The target is a bacterial UPF0033 domain-containing protein.

Target sequence: MDSSLDARGLLCPMPVVRARQAMQDLDAGDVLEILATDRGSVTDIPAWCESQEHQLLHWEEQDGVFRYYVRKGS

Starting antibody Fv, with VH and VL each numbered sequentially: VH: QVQLVQSGAEVKKPGASVKVSCKAFGYTFTSYYIHWVRQAPGQGLEWVGWILPKNGITNYAQKFQGRVTMTRDTSISTAYMELSRLRSDDTAVYYCARYEHEQVRFDIWGQGTMVTVSS VL: DIQMTQSPSSVSASVGDRVTIACRASESIEKYLNWYQQRPGKAPQLLIYAADNLESGVPSRFSGSGSGTDFTLTINSLQPEDFATYYCQQVLAIPVTFGGGTKLEIK

Folding the sequences together gives this model.
Amino acid sequence: MDSSLDARGLLCPMPVVRARQAMQDLDAGDVLEILATDRGSVTDIPAWCESQEHQLLHWEEQDGVFRYYVRKGS
Amino acid sequence: QVQLVQSGAEVKKPGASVKVSCKAFGYTFTSYYIHWVRQAPGQGLEWVGWILPKNGITNYAQKFQGRVTMTRDTSISTAYMELSRLRSDDTAVYYCARYEHEQVRFDIWGQGTMVTVSS
Amino acid sequence: DIQMTQSPSSVSASVGDRVTIACRASESIEKYLNWYQQRPGKAPQLLIYAADNLESGVPSRFSGSGSGTDFTLTINSLQPEDFATYYCQQVLAIPVTFGGGTKLEIK
Repeated sequence: MDSSLDARGLLCPMPVVRARQAMQDLDAGDVLEILATDRGSVTDIPAWCESQEHQLLHWEEQDGVFRYYVRKGS
Repeated sequence: QVQLVQSGAEVKKPGASVKVSCKAFGYTFTSYYIHWVRQAPGQGLEWVGWILPKNGITNYAQKFQGRVTMTRDTSISTAYMELSRLRSDDTAVYYCARYEHEQVRFDIWGQGTMVTVSS
Repeated sequence: DIQMTQSPSSVSASVGDRVTIACRASESIEKYLNWYQQRPGKAPQLLIYAADNLESGVPSRFSGSGSGTDFTLTINSLQPEDFATYYCQQVLAIPVTFGGGTKLEIK
């Protein structure tokens, strides 16, 4: 099950705050895509995944947009 | 005592560069973003950008992209903002402020550094 | 960009008066709104964060309210040290933006 969160334009830590909220509607193993433009997300998203035992599958940057693919842990 | 102490006033000619320092006291410098905000004489406040001292990552307002560089030296708990190709409308007081991102607030401000750009 | 509009731009008041200052965001910023006091020649000083939380060490005569787009700073029983300029600030979105300020003057 895939979901997408658009957090572009938000000041850190808002991408993580919104991602935490989005995860409440997902089941373990589901993949959340997160879009962000604040460069602080490159630090915040991996740290959040580690702390919540989510799996950061992949991330990429294109034209100032960061895309994170996170699998919800159990 | 938590505080931010900035370097002294600068007078510059158009086309020059200025580098303002912001030294942190009384807290773990690497744990908080430093934001830079300026205020032209008699005017309001304008955001310039931020730096995270932990890893040196920065984010600049579009208006300043290409002219501003923010750096830090963690060994002396000091953040820097350098603005190049100065013009007269860059005349302002430049503030550094600590950003506490759990509660999303600028809780500690430096005293400000007046930068005057005149021919 | 999220524009922050303050009103009034200035207000004249006497010691002991109650003053309210309004701040409106061009789009919802939820409660991500801070208030600052700036005395002449000094740096801004945080008064209120998250719309209605009083910063430590700030006198209880200051209070904030609102959410979404409309916010208010209230100062009860003005003191001589309260004559200053007040700014609101949104911290939801980049760029971080400030209101134009409200100058509180002695009557």

All structures and binding changes here are computed predictions, not measurements.

Q: VH His101 rests against target Pro13, and VL Ala93 grazes target Gly9, Leu10 and Leu11. If we put phenylalanine in place of VH His101 and tryptophan in place of VL Ala93, do we lose affinity?

A: No, predicted affinity is kept, and the start remains the parent sequence, the best design so far on which each step builds. Phenylalanine still meets target Pro13, and tryptophan covers Gly9 and Leu10. A hydrogen bond forms from VH Tyr33 to target Asp44 while one from VH Asn59 to target Asp38 disappears, so gains and losses may cancel.

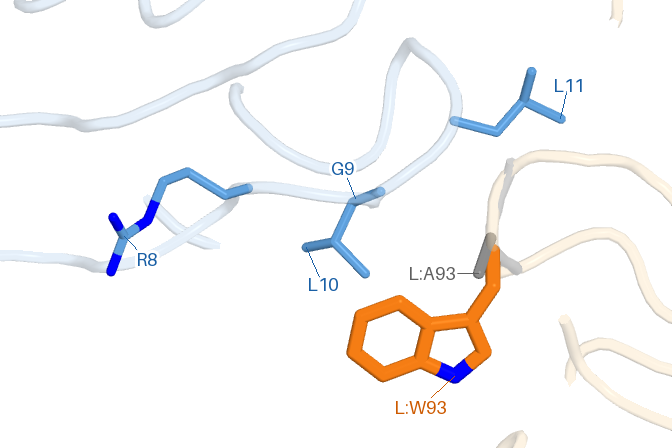
Tryptophan in place of VL Ala93 beside target Gly9, Leu10 and Leu11, with the old side chain gray, the new one orange and the target's residues blue. Here and below, any dashes link polar atoms that lie close in one sampled model; the text follows the consensus of the predictions, so the two can differ.

Q: VH Asn55 hydrogen-bonds to target Thr43. With glutamine in its place, is the antibody a tighter or a looser binder?

A: Neither; modelled affinity is about that of the parent sequence, which stays. The longer amide touches target Thr43 without the hydrogen bond, suggesting that this bond contributes little.

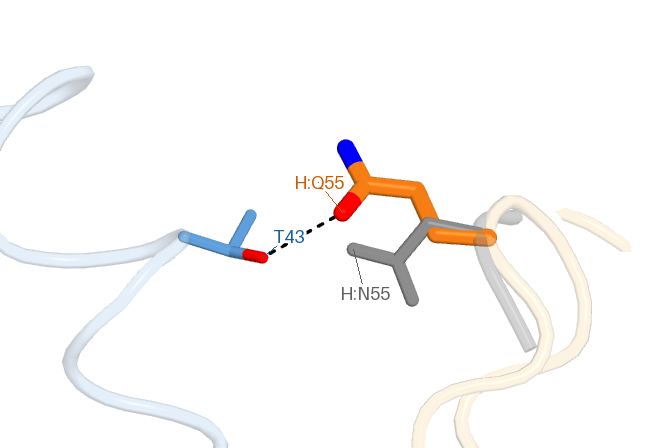
Glutamine in place of VH Asn55, beside target Thr43.

Q: VH Trp50, in CDR-H2, lies against target Asp38, Arg39 and Gly40. Would histidine in its place make binding worse or better?

A: Far worse, by prediction, so tryptophan stays. The variant cannot be placed reliably on the target, leaving its contacts unknown. The smaller, more polar ring may fail to fill the space.

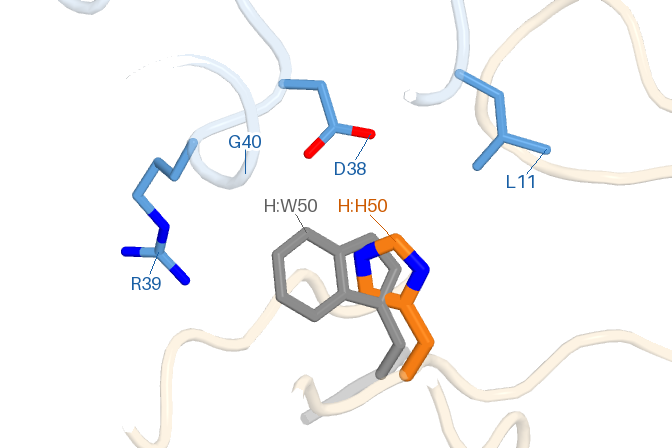
Histidine in place of VH Trp50, with target Leu11, Asp38, Arg39 and Gly40.

Q: VH Trp50 covers target Asp38 to Gly40, while VL Ala93 skims target Gly9 to Leu11. What is the call on histidine in place of VH Trp50 with phenylalanine in place of VL Ala93: keep, cut or indifferent?

A: Cut; computed binding worsens greatly. Histidine only brushes target Leu11 and Asp38. Phenylalanine reaches target Leu10, and VH His35 and VH Tyr99 gain contact with target Leu11 and Pro13 respectively, but apparently none of this replaces the large tryptophan ring.

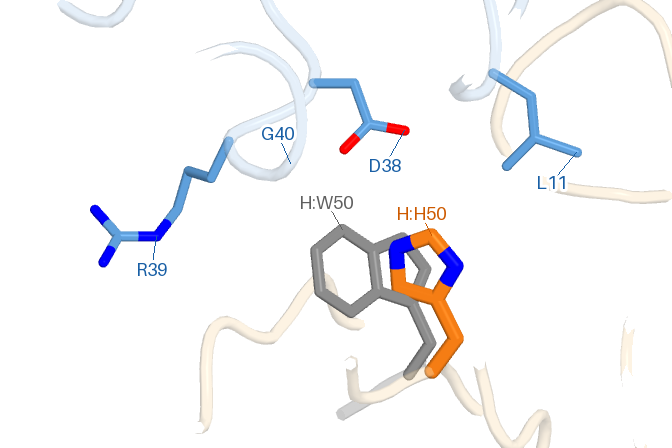
Histidine in place of VH Trp50 in the paired edit, near target Leu11 and Asp38 to Gly40.

Q: VH His101 touches target Pro13, and VL Val91 just reaches target Leu11. Do we lose affinity with arginine in place of VH His101 and leucine in place of VL Val91?

A: No, it is predicted to hold, and the parent sequence is unchanged. Arginine keeps target Pro13 and forms a salt bridge with Asp44, while leucine settles against target Leu11. The cost of taking charged groups out of water may offset the bridge.

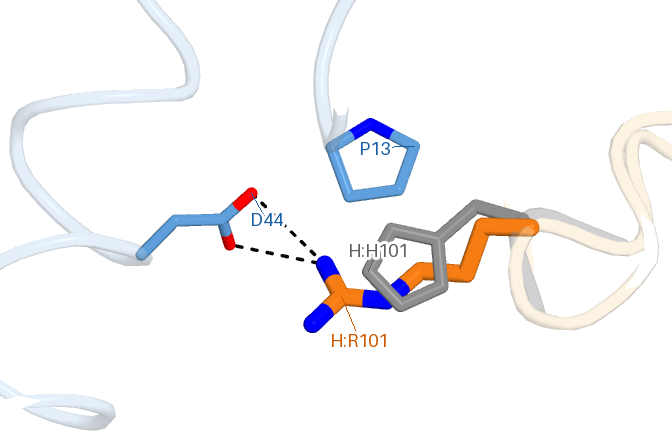
Arginine in place of VH His101, with target Pro13 and Asp44.

Q: VH Glu100 has no lasting target contact, and VL Tyr32 leans on target Met14. With aspartate in place of VH Glu100 and tryptophan in place of VL Tyr32, is binding tighter or looser?

A: Tighter in the model, and both edits enter the parent sequence. Aspartate likewise makes no steady contact, and tryptophan still meets target Met14. A broader ring plausibly suits this nonpolar helix residue, but the step cannot separate that from an indirect effect on CDR-H3.

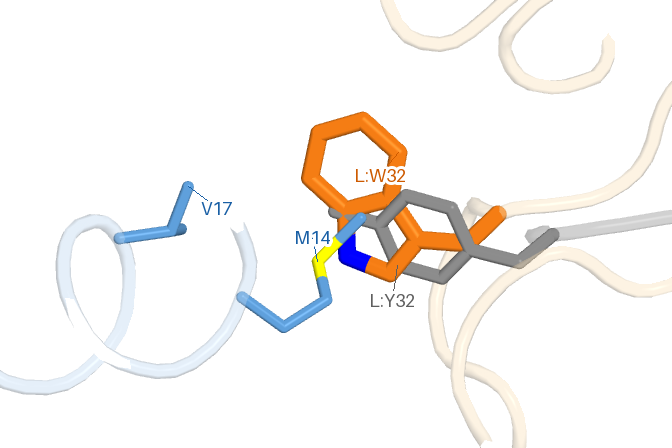
Tryptophan in place of VL Tyr32, with target Met14 and Val17.

Q: VH His101 now touches target Cys12 and Pro13 and hydrogen-bonds to Asp44, while VL Trp32 meets target Met14. Would lysine in place of VH His101 and tyrosine in place of VL Trp32 make binding worse or better?

A: Neither, as computed, so the parent sequence stands. Lysine loses target Cys12, keeps Pro13 and forms a salt bridge with Asp44. Tyrosine retains target Met14. The edits may each matter little, or may offset each other.

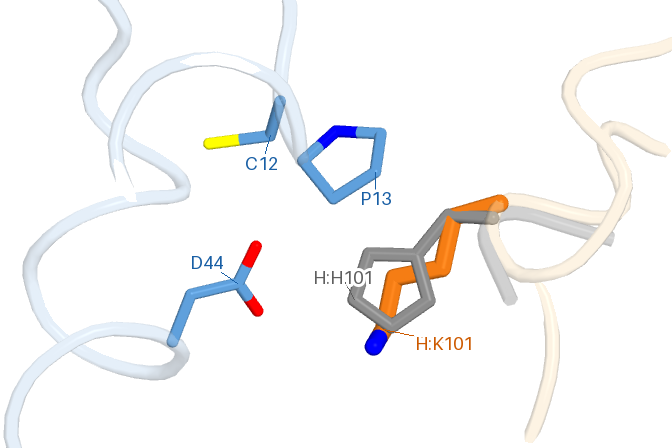
Lysine in place of VH His101, with target Cys12, Pro13 and Asp44.

Q: VL Val91 lightly brushes target Leu11 and Met14. Threonine in its place: keep, cut or indifferent?

A: Indifferent; predicted binding is flat, and valine stays. The similarly sized threonine makes the same faint contacts, so this position probably bears little load.

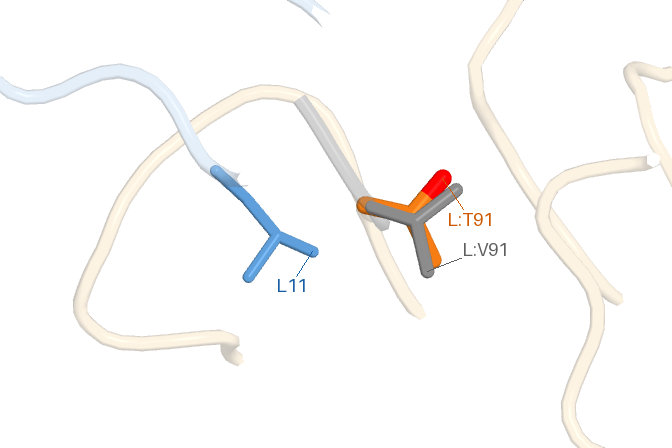
Threonine in place of VL Val91, beside target Leu11.

Q: VH Gln103 has no stable target contact. VL Leu92 nestles against target Leu10 and Met14, with a backbone hydrogen bond to Leu11. If we put leucine in place of VH Gln103 and aspartate in place of VL Leu92, do we lose affinity?

A: No, we are predicted to gain it, and both edits are carried forward. Aspartate keeps the backbone bond and trades the nonpolar contacts for a salt bridge with target Arg18. VL Glu30 now lies along target Arg18 and hydrogen-bonds to Gln21, and VL Trp32 reaches target Val17. A better fit to this helix is the likely reason, though VH Leu103, still without steady contact, could help indirectly.

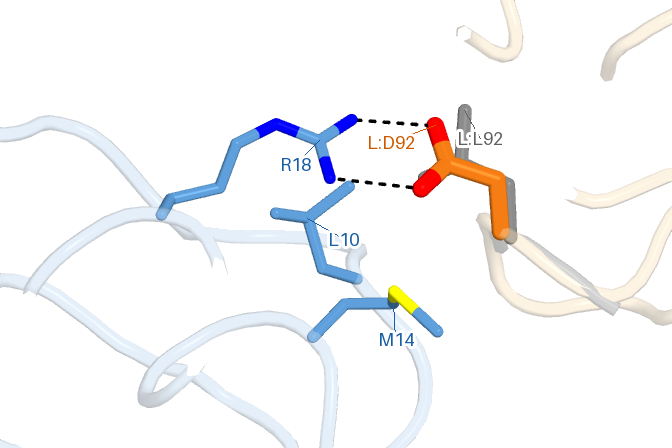
Aspartate in place of VL Leu92, with target Leu10, Met14 and Arg18.

Q: VL Asp92 pairs with target Arg18 and bonds to the Leu11 backbone. Is a variant with glutamate in its place tighter or looser?

A: Looser, by prediction, so aspartate stays. Glutamate keeps both interactions and adds target Leu10. Despite gains elsewhere, VL Glu30 loses its close fit against target Arg18 and its bond to Gln21, and VL Trp32 loses target Val17. The extra methylene seems to disturb its neighbours, so length matters as well as charge.

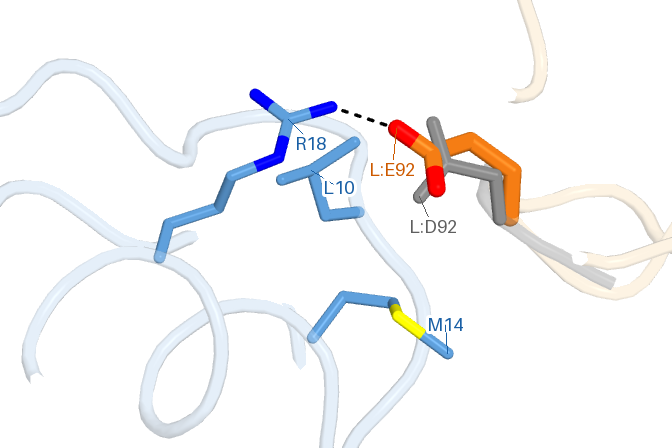
Glutamate in place of VL Asp92, with target Leu10, Met14 and Arg18.

Q: VL Trp32 covers target Met14 and Val17, and VL Asp92 pairs with target Arg18. Would tyrosine in place of VL Trp32 and leucine in place of VL Asp92 be worse or better for binding?

A: Worse in the model, and neither is adopted. Leucine regains target Leu10 and Met14 but cannot form the salt bridge, and tyrosine meets only Met14. VL Glu30 again loses its snug contact with target Arg18 and its bond to Gln21. This suggests that the VL pair contributes to the earlier gains.

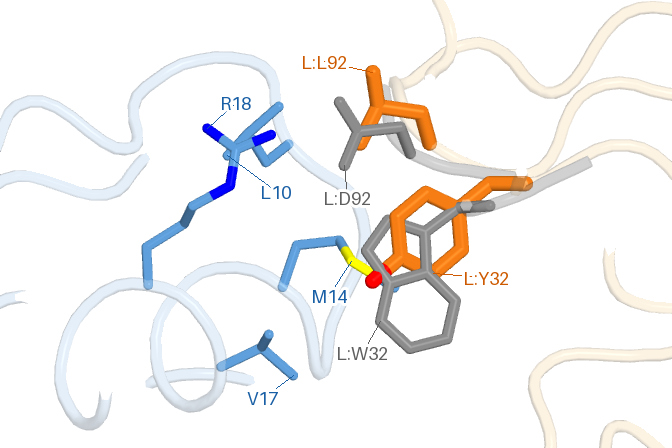
Leucine in place of VL Asp92 and tyrosine in place of VL Trp32, with target Leu10, Met14, Val17 and Arg18.

Q: VH Tyr33, in CDR-H1, only grazes target Cys12 and Gly40. What is the call on arginine in its place: keep, cut or indifferent?

A: Keep; computed binding improves, and arginine joins the parent sequence. It forms a salt bridge with target Asp38. This apparently outweighs losing the backbone hydrogen bond from VH Thr58 to target Arg39 and the contact of VL Ile94 with target Asp38.

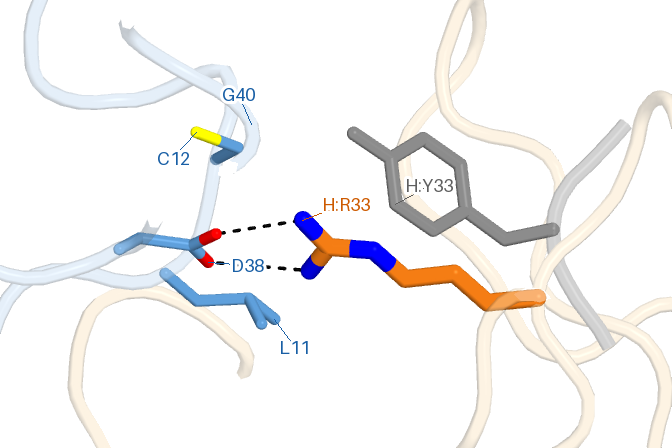
Arginine in place of VH Tyr33, with target Leu11, Cys12, Asp38 and Gly40.

Q: VH Arg33 pairs with target Asp38, and VH Ile57 rests on target Arg39. Do we lose affinity with lysine in place of VH Arg33 and aspartate in place of VH Ile57?

A: Yes, predicted affinity falls sharply, and both are dropped. Lysine still bridges to target Asp38 and aspartate gains a bridge to Arg39, so the contacts do not explain the fall. Arginine's geometry, isoleucine's nonpolar bulk or both may be missed.

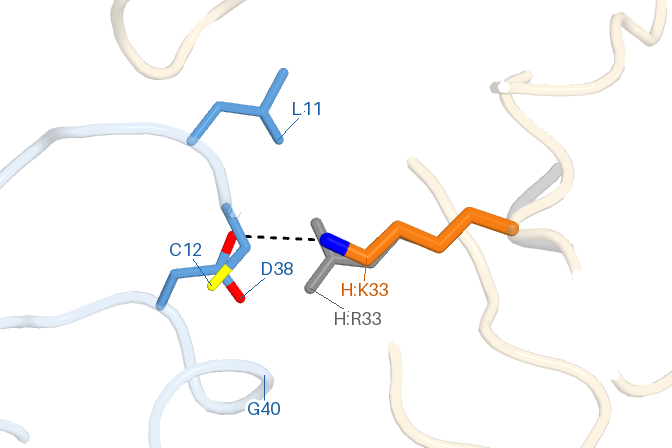
Lysine in place of VH Arg33, with target Leu11, Cys12, Asp38 and Gly40.

Q: VH His101 touches target Cys12 and Pro13 and hydrogen-bonds to Asp44. With methionine in its place, is binding tighter or looser?

A: Neither; expected affinity is about the same, and histidine stays. Methionine keeps target Cys12 and Pro13 without the hydrogen bond, which appears dispensable.

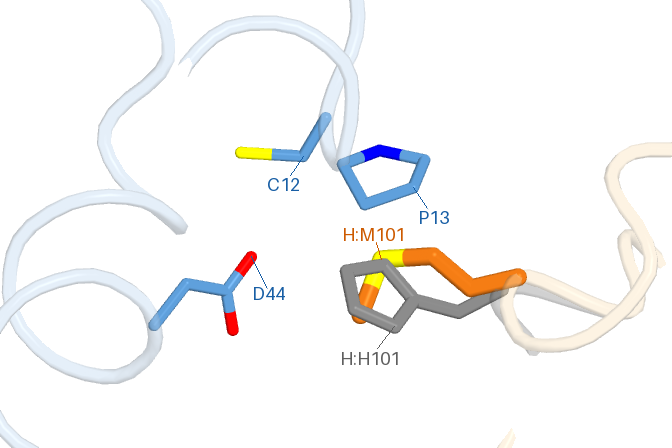
Methionine in place of VH His101, with target Cys12, Pro13 and Asp44.

Q: VH His101 has those same partners, and VL Trp32 spans target Met14 and Val17. In the current parent sequence, would lysine in place of VH His101 and tyrosine in place of VL Trp32 make binding worse or better?

A: Worse, as modelled, so neither is kept. Lysine bridges to target Asp44 but leaves both Cys12 and Pro13, while tyrosine holds Met14 and Val17. This pair is neutral in the earlier step, where lysine still touches target Pro13, so losing the proline may be the cost, although neither edit is isolated.

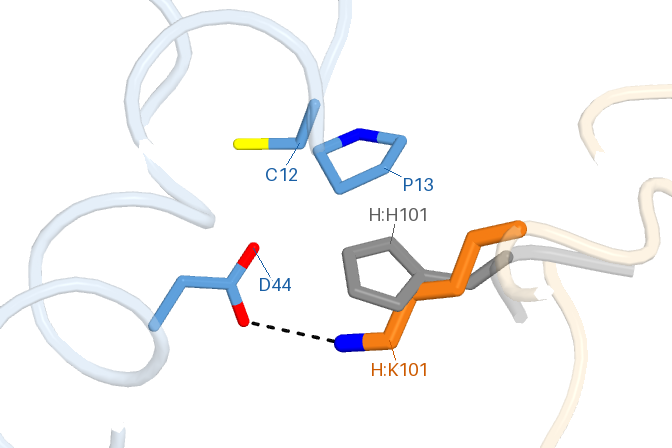
Lysine in place of VH His101, near target Cys12, Pro13 and Asp44.

Q: VL Glu30 and VL Asp92 both pair with target Arg18, and the glutamate also bonds to target Gln21. Lysine in place of VL Glu30 with asparagine in place of VL Asp92: keep, cut or indifferent?

A: Cut; predicted binding is far weaker. Asparagine preserves the backbone bond to target Leu11, but the salt bridges vanish and lysine brings a positive charge close to Arg18. Attraction has probably turned into repulsion.

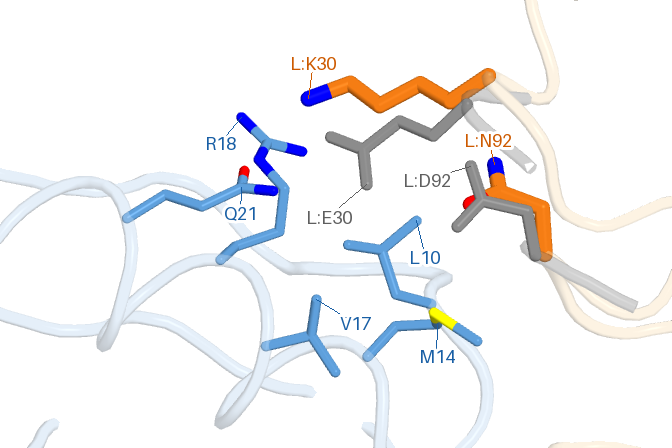
Asparagine in place of VL Asp92 and lysine in place of VL Glu30, around target Met14, Arg18 and Gln21.

Q: VL Asp92 engages target Arg18 and the Leu11 backbone. If we put tryptophan in its place, do we lose affinity?

A: Yes, computed affinity falls, and aspartate remains. Tryptophan keeps the backbone bond and spreads over target Leu10, Met14 and Arg18. Its position's salt bridge is gone, as is that of VL Glu30, and the added surface seems a poor substitute.

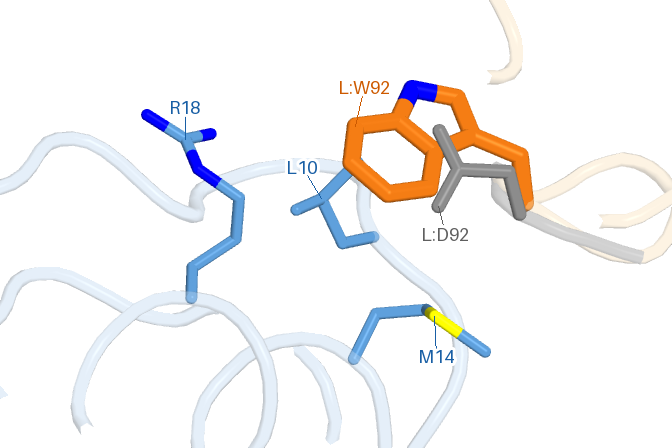
Tryptophan in place of VL Asp92, with target Leu10, Met14 and Arg18.

Q: VH Trp50 now only skims target Leu11 and Asp38, while VH His101 meets target Cys12, Pro13 and Asp44. With tyrosine in place of VH Trp50 and tryptophan in place of VH His101, is binding tighter or looser?

A: Looser, by prediction, so the parent sequence stands. Tyrosine touches target Leu11 and hydrogen-bonds to Asp38 and the Gly40 backbone, while the new tryptophan keeps only Pro13. VH Arg33 switches from target Asp38 to Asp44, and VL Glu30 loses its close fit to target Arg18 and its bond to Gln21. This rearrangement may cost more than the new bonds return, and either edit could be responsible.

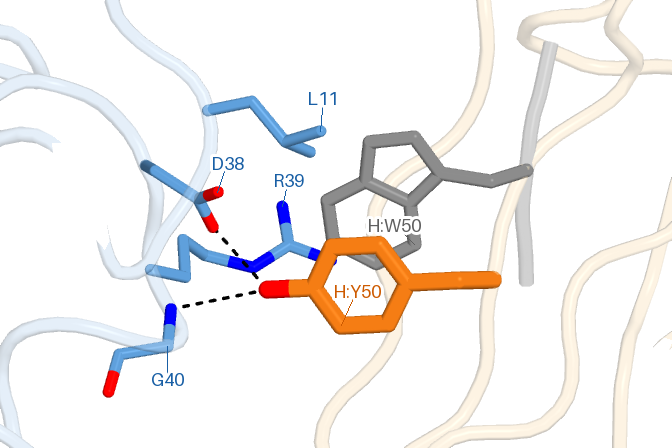
Tyrosine in place of VH Trp50, with target Leu11, Asp38, Arg39 and Gly40.

The best design overall carries VH Arg33, Asp100 and Leu103 with VL Trp32 and Asp92, and is predicted to bind far better than the start.

Its sequence: VH: QVQLVQSGAEVKKPGASVKVSCKAFGYTFTSYRIHWVRQAPGQGLEWVGWILPKNGITNYAQKFQGRVTMTRDTSISTAYMELSRLRSDDTAVYYCARYDHELVRFDIWGQGTMVTVSS VL: DIQMTQSPSSVSASVGDRVTIACRASESIEKWLNWYQQRPGKAPQLLIYAADNLESGVPSRFSGSGSGTDFTLTINSLQPEDFATYYCQQVDAIPVTFGGGTKLEIK

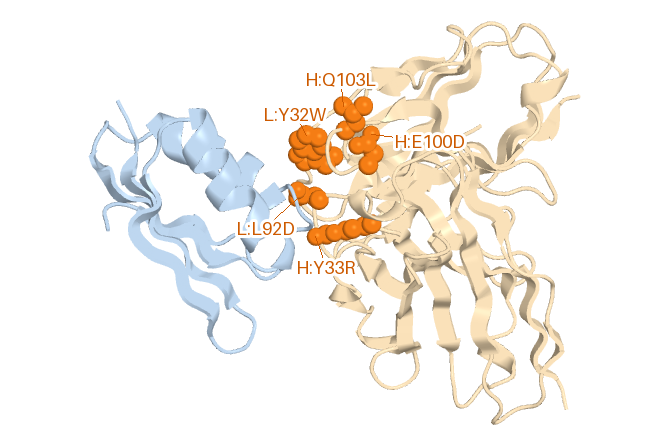
The whole final complex, with the target pale blue, the antibody pale orange and the side chains that differ from the start as orange spheres.

The predictions favor a binder that covers the target's nonpolar stretch from Leu11 to Val17 and matches the charges on either side. Target Arg18 is best met by acids at VL 30 and VL 92, with the short aspartate preferred at the latter, and target Asp38 by arginine at VH 33. Between them, a large aromatic at VL 32 covers target Met14 and Val17, and VH Val104 meets target Pro13 and Met14. VH 101 accepts varied side chains, preferably ones that stay against target Pro13. VH Tyr99, VL Asp92 and VL Ile94 hydrogen-bond to the backbone of the target's Gly9 to Cys12 loop.

The predictions also favor keeping VH Trp50 and, less certainly, VH Ile57. They argue against histidine at VH 50, a positive charge near target Arg18, and a longer or uncharged residue at VL 92. An added salt bridge or hydrogen bond is no guarantee of a predicted gain, especially when it displaces neighbouring contacts.